Mutating a nanobody against a BrnT family toxin

The target was a bacterial BrnT family toxin: MFDIFADIEGFEWDRGNITKNWEKHRVAYSECEEVFFNEPLIVKEDKEHSTTENRYFILGKTDNDRLLFIVFTLRGKKIRVISARDMSIKERRIYNEKIKKDSEIQK

The starting nanobody, numbered sequentially along its chain, was: QVQLVESGGGMVQPGGSLRLSCAASGFTFSNYSMSWVRRAPGKGPEWVSSISYQGAIKLYADSVKGRFTISRDNAKNTLYLQMNSLKPEDTALYYCAKGHPRYKSEPQDWGQGTQVTVSS

Modelled complex:
């Protein structure tokens, strides 16, 4: 299986994205990075918005178990976060069901 | 309780290599990201590298990129740092840390450290 993260070397932060999610949703850029490192993680390609640049979204958690929804793209070998916010009620349900299903399978 | 025990430090000449190890216990190692942090004499903690829980994402500080390689063995609950082309400025106490503390001045869980000294 192809792993979109296999060659990633870092994150792309600039004036266009470094404070935006803090100002809008109180999500720090450090919390965004944490989500990509922690288990469990759900990643999907956003095919409807992937016209010129592939877009993905992720459901995951920070080091302090804050549950986030993040939209990102890959630019070269770096992750560029587009938006980040707390999960909605529906997203939290999906995320928690995936965790429970995976735990039961591994029994 | 989280326990992290570093080993593998020592004295080497510039250009030399060392491999650090960190034995982890007290938590489910394979569920968490892990990091290396170092403290040079008279300085505060400096984040060195982080690795995601399955090892798919590896990040490095600019000062070590290309010379250091982070890895993990989830079956052995062990984190590694391969350090090549060592420079005098790499001299520091190296700590294993649970999580991704790149932007934090003090990790929540870290070990006692292992000393790396690079000098002629």
């Amino acid at each position: 299986m192809f792993d979109i993260f296999a060659d990633i070397e870092g994150f792309e932060w600039d004036r266009g994205n470094i404070t935006k999610n803090w100002e809008k949703h109180r999500v720090a850029y450090s919390e965004c990075e944490e989500v990509f490192f922690n288990e469990p993680l759900i990643v999907k390609e956003d095919k409807e918005h992937s016209t010129t640049e592939n877009r993905y979204f992720i459901l995951g958690k920070t080091d302090n178990d804050r549950l986030l929804f993040i939209v990102f793209t890959l630019r070269g070998k770096k992750i560029r976060v587009i938006s980040a916010r707390d999960m909605s009620i529906k997203e939290r349900r999906i995320y928690n069901e995936k965790i429970k299903k995976d735990s039961e399978i591994q029994k | 309780q989280v326990q992290l025990v570093e080993s593998g430090g020592g004295m080497v000449q510039p250009g030399g290599s060392l491999r650090l190890s960190c034995a982890a216990s007290g938590f489910t190692f394979s569920n968490y990201s892990m990091s290396w942090v170092r403290r040079a004499p008279g300085k505060g903690p400096e984040w060195v590298s982080s690795i995601s829980y399955q090892g798919a994402i590896k990040l490095y500080a600019d000062s070590v990129k290309g010379r250091f390689t982070i890895s993990r063995d989830n079956a052995k609950n062990t984190l590694y740092l391969q350090m090549n082309s060592l420079k005098p400025e790499d001299t520091a106490l190296y700590y294993c840390a649970k999580g991704h503390p790149r932007y934090k001045s003090e990790p929540q869980d870290w070990g006692q450290g292992t000393q790396v000294t690079v000098s002629s």

Every structure and effect described here came from computational prediction, and none was confirmed by experiment.

1. S52→L, in the nanobody's CDR2, was predicted to destabilize the complex. Serine had rested against target F37, whereas the leucine candidate could not be placed reliably. There may have been too little room for a larger side chain, and the starting design remained the parent.

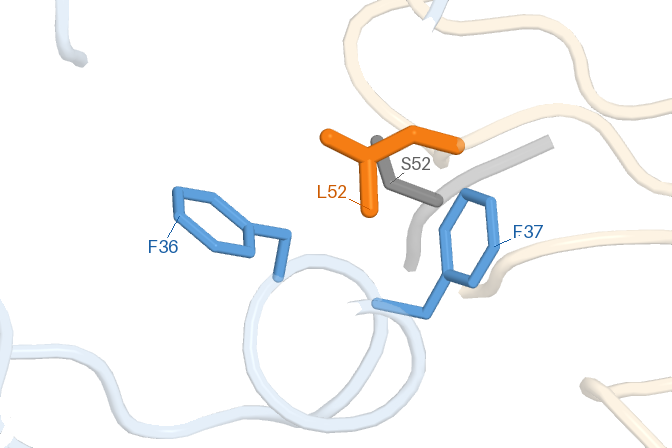
S52→L beside target F36 and F37, with the old side chain in gray, the new one in orange and target residues in blue. Only one of the repeated predictions is pictured each time, with dashes for its possible hydrogen bonds; only those that persist from model to model count as bonds in the text.

2. K104→N, in CDR3, was also predicted to destabilize the complex. Lysine had formed salt bridges with target E34 and D63, which a neutral amide cannot make. Losing that charge was a plausible cause, although the new binding geometry was uncertain.

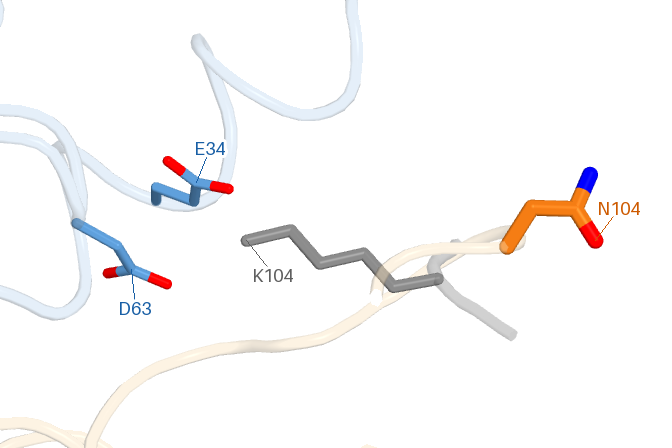
K104→N with target E34 and D63.

3. With Y103→S in CDR3, predicted stability fell. Tyrosine had lain against target helix residues Y29, S30 and E33 and hydrogen-bonded to E33. The candidate had no dependable arrangement, but serine was probably too short to cover that surface.

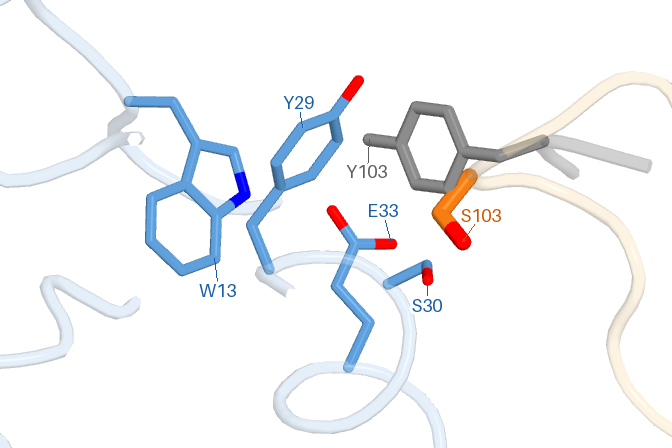
Y103→S overlaid on the parent's pose, near target Y29, S30 and E33.

4. The pair S52→T/Y103→F was predicted to destabilize the complex. Threonine added a methyl group where serine had met target F37, and phenylalanine lacked the hydroxyl for bonding to target E33. Either could have mattered, and the new contacts were unresolved.

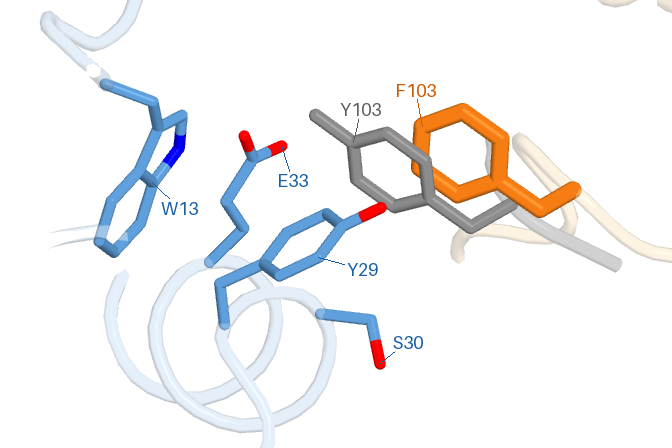
Y103→F overlaid on the parent's pose, beside target Y29, S30 and E33.

5. For S50→D/R102→G, the prediction was strong destabilization. In the parent, CDR2's S50 touched target F37 and CDR3's R102 formed a salt bridge with target E33. No trustworthy pose emerged, but placing a charge against an aromatic ring and removing an ion pair could both have been costly.

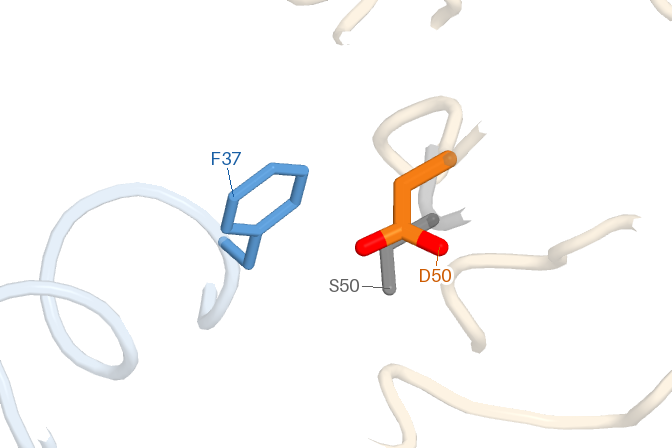
S50→D beside target F37.

6. Y53→W, in CDR2, left predicted stability essentially unchanged and was not kept. Like tyrosine, tryptophan made a backbone-to-backbone hydrogen bond with target F37 and leaned on target N38 and E39. The larger ring apparently added nothing useful.

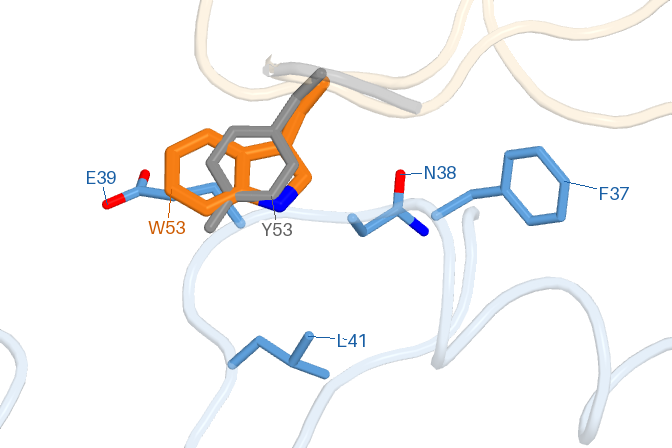
Y53→W among target F37, N38, E39 and L41.

7. Combining I51→L/Y103→K was predicted to destabilize the complex. CDR2's I51 had only grazed target F37, while Y103 had covered part of the target helix. A flexible lysine may have replaced that ring poorly, but the pose was uncertain and neither mutation was tested alone.

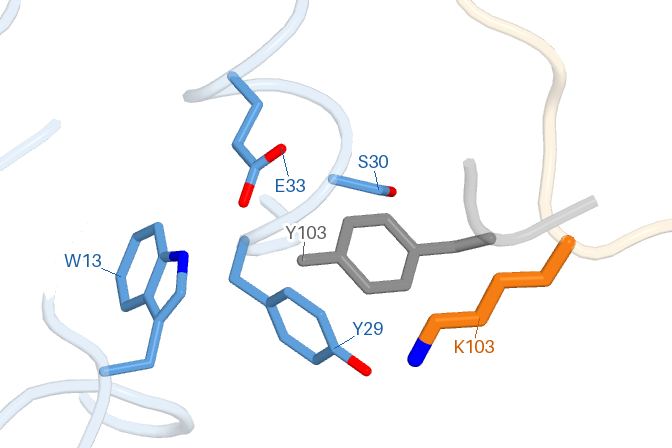
Y103→K superimposed on the parent's pose, near target Y29, S30 and E33.

8. Q54→N, in CDR2, was predicted to stabilize the complex, and this candidate became the parent. Neither amide contacted the target consistently. Elsewhere, binder N31 gained a backbone-to-backbone hydrogen bond with target E39, while binder K104 lost its salt bridge to target D63. The benefit therefore seemed indirect, perhaps a small shift in how the loops sat.

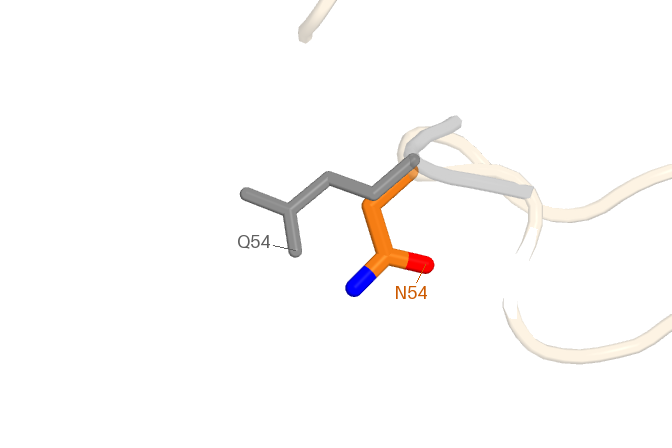
Q54→N, with no target residue near enough to be drawn.

9. Y103→N/K104→H lowered the predicted stability of the complex. The parent's tyrosine had engaged target Y29, S30 and E33, and its lysine had paired with target E34. Neither replacement held a lasting contact, and binder L59 lost its packing against target E9, suggesting a loosening beyond CDR3.

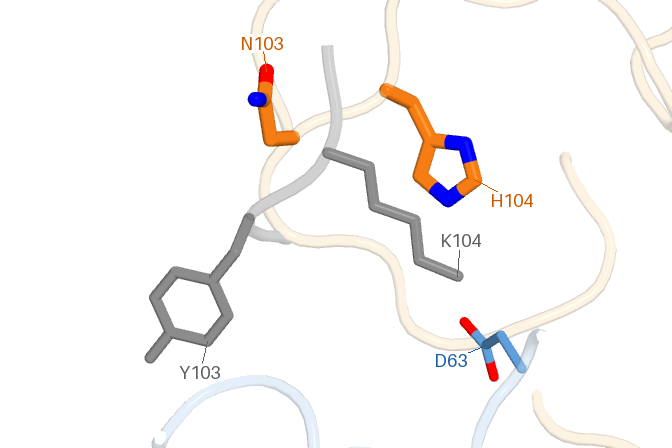
Y103→N/K104→H near target D63, with the parent laid onto the candidate's pose.

10. S52→F/Y103→F was predicted to destabilize the complex severely. The candidate could not be positioned with confidence. Crowding of target F37 by the new ring at position 52 would fit the leucine and threonine results, although losing the tyrosine's hydrogen bond to target E33 may also have contributed.

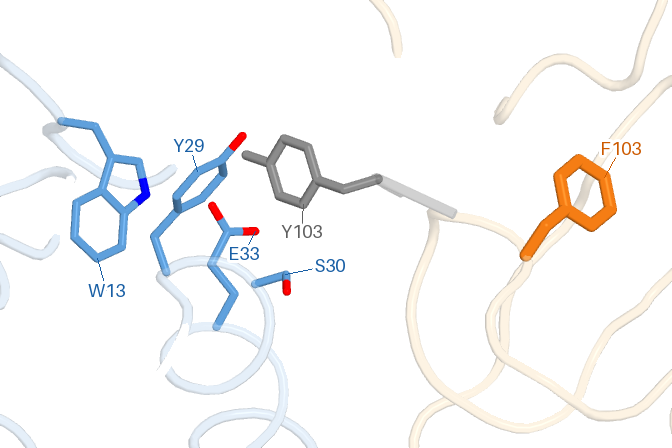
Y103→F superimposed on the parent's pose, with target W13, Y29, S30 and E33.

11. H100→N, in CDR3, gave a complex predicted to be less stable. Histidine had nestled against target E33, E34 and F37, hydrogen-bonding to E33 and, through its backbone, to target D63. Asparagine merely brushed F37 and D63, and a new contact between binder Y53 and target L41 evidently did not compensate.

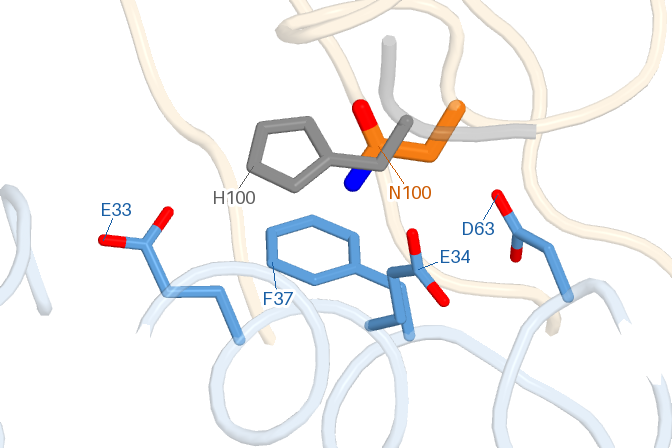
H100→N among target E33, E34, F37 and D63.

12. S33→G/A56→G was predicted to stabilize the complex greatly, and both mutations passed into the parent. In CDR1, residue 33 exchanged packing against target F37 for a backbone-to-backbone hydrogen bond with it, while keeping a backbone bond to target N38. In CDR2, A56 had skimmed target F5 and A6, and glycine skimmed only F5. Removing the serine side chain may have let the backbones approach, but the two mutations were not separated.

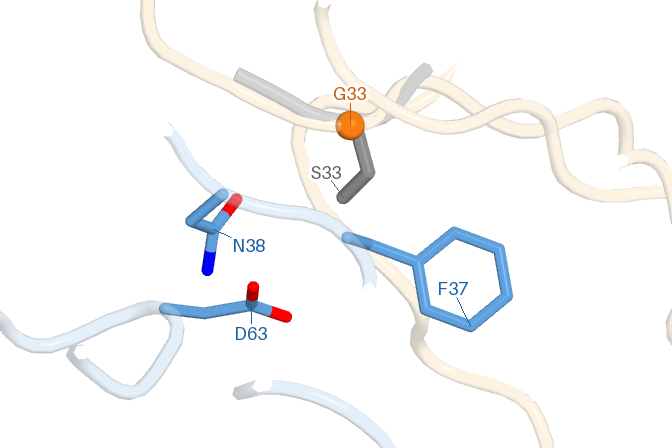
S33→G with target F37, N38 and D63.

13. Y53→V raised predicted stability and was carried forward. Valine preserved the backbone bond to target F37 and the packing against target N38 and E39, but gave up a hydrogen bond that tyrosine made to E39 in this parent. The contacts did not explain the gain; a compact, branched side chain may simply have suited the loop.

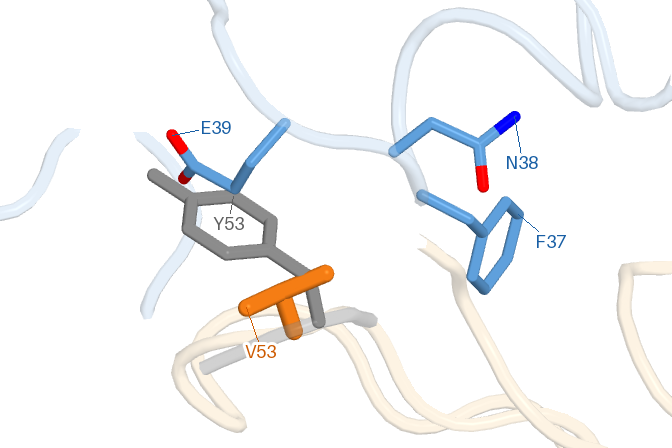
Y53→V beside target F37, N38 and E39.

14. N31→D/H100→A was predicted to destabilize the complex. In CDR1, aspartate kept the backbone bond to target E39 and added packing and a salt bridge with target K61. Alanine retained contact with target F37 and D63 but lost E33 and E34, and binder L59 slipped off target G10. Those losses apparently outweighed the new ion pair.

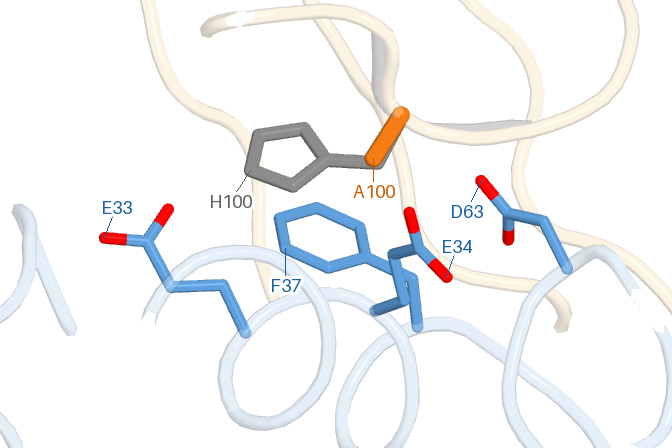
H100→A with target E33, E34, F37 and D63.

15. With H100→A/Y103→L, predicted stability dropped sharply. Alanine still touched target E34, F37 and D63, but leucine found no steady partner. Both positions thus lost their hydrogen bonds to target E33, a likely cost that a restored salt bridge from binder K104 to target D63 did not offset.

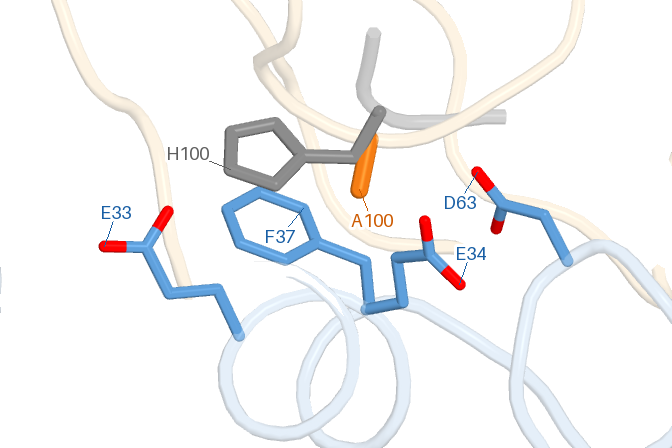
H100→A in the H100→A/Y103→L candidate, near target E33, E34, F37 and D63.

16. H100→I/K104→N was predicted to destabilize the complex. Isoleucine kept the contacts with target E34, F37 and D63 but not E33, while binder N31 gained packing against target E39. K104 had only a glancing contact with E34 in this parent and asparagine had none, so the histidine seemed the likelier loss, though the pair could not establish that.

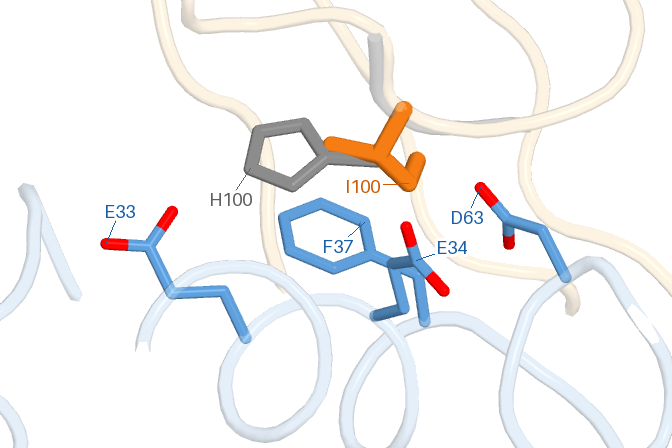
H100→I among target E33, E34, F37 and D63.

17. I51→W brought a large predicted destabilization. Both residues made only marginal contact with target F37, so the interface offered no explanation. This position usually faces into the nanobody's core, where tryptophan might have disturbed the support for CDR2.

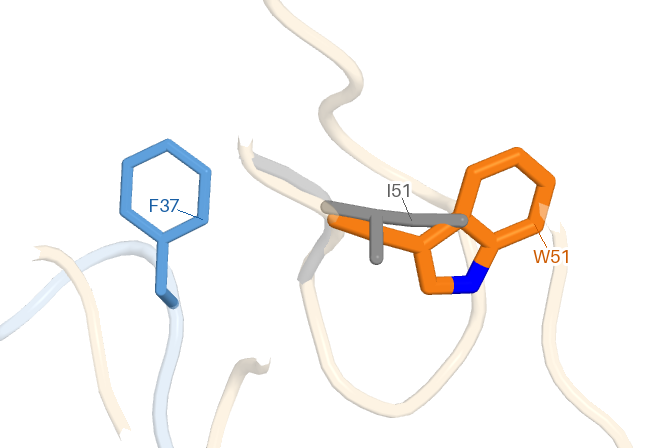
I51→W near target F37.

18. H100→M was predicted to destabilize the complex strongly. Methionine kept the packing against target F37 and the backbone bond to target D63, but lost target E33 and E34. Binder N31 and I57 gained contacts with target E39 and I8, respectively, while binder L59 lost target G10. A flexible, nonpolar chain seemed a poor substitute for a hydrogen-bonding ring beside two glutamates.

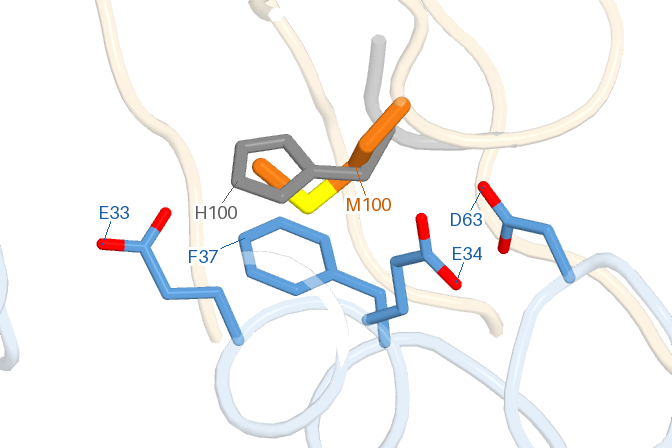
H100→M beside target E33, E34, F37 and D63.

The best design overall was candidate 13, which carried S33→G/Y53→V/Q54→N/A56→G and was predicted to form a far more stable complex than the start, with a confidently modelled interface: QVQLVESGGGMVQPGGSLRLSCAASGFTFSNYGMSWVRRAPGKGPEWVSSISVNGGIKLYADSVKGRFTISRDNAKNTLYLQMNSLKPEDTALYYCAKGHPRYKSEPQDWGQGTQVTVSS

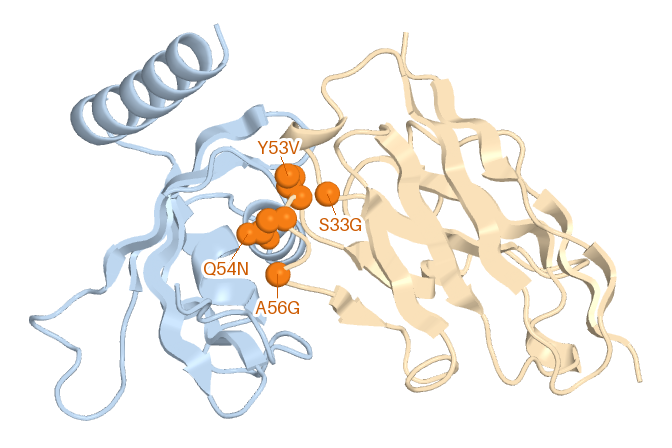
The whole final complex, with the target in pale blue, the binder in pale orange and side chains that differ from the start as orange spheres.

The predictions favored a binder that surrounded target F37, with small residues at 33, 50 and 52, hydrophobic I57 and L59 alongside, and backbone hydrogen bonds from G33 and V53. Valine was preferred to tyrosine at 53, asparagine to glutamine at 54, and glycines were favored as a pair at 33 and 56. Binder N31 and Y32 extended the interface to target E39, K61 and D65, although Y32, like I57 and L59, was never varied.

On the target's acidic helix, the predictions favored histidine at 100, arginine at 102 and tyrosine at 103, all converging on target E33, though R102 was only changed alongside another residue. They disfavored bulk at 51 or 52, possibly an acid at 50, and replacements that gave up the ring packing and hydrogen bonds of H100 or Y103.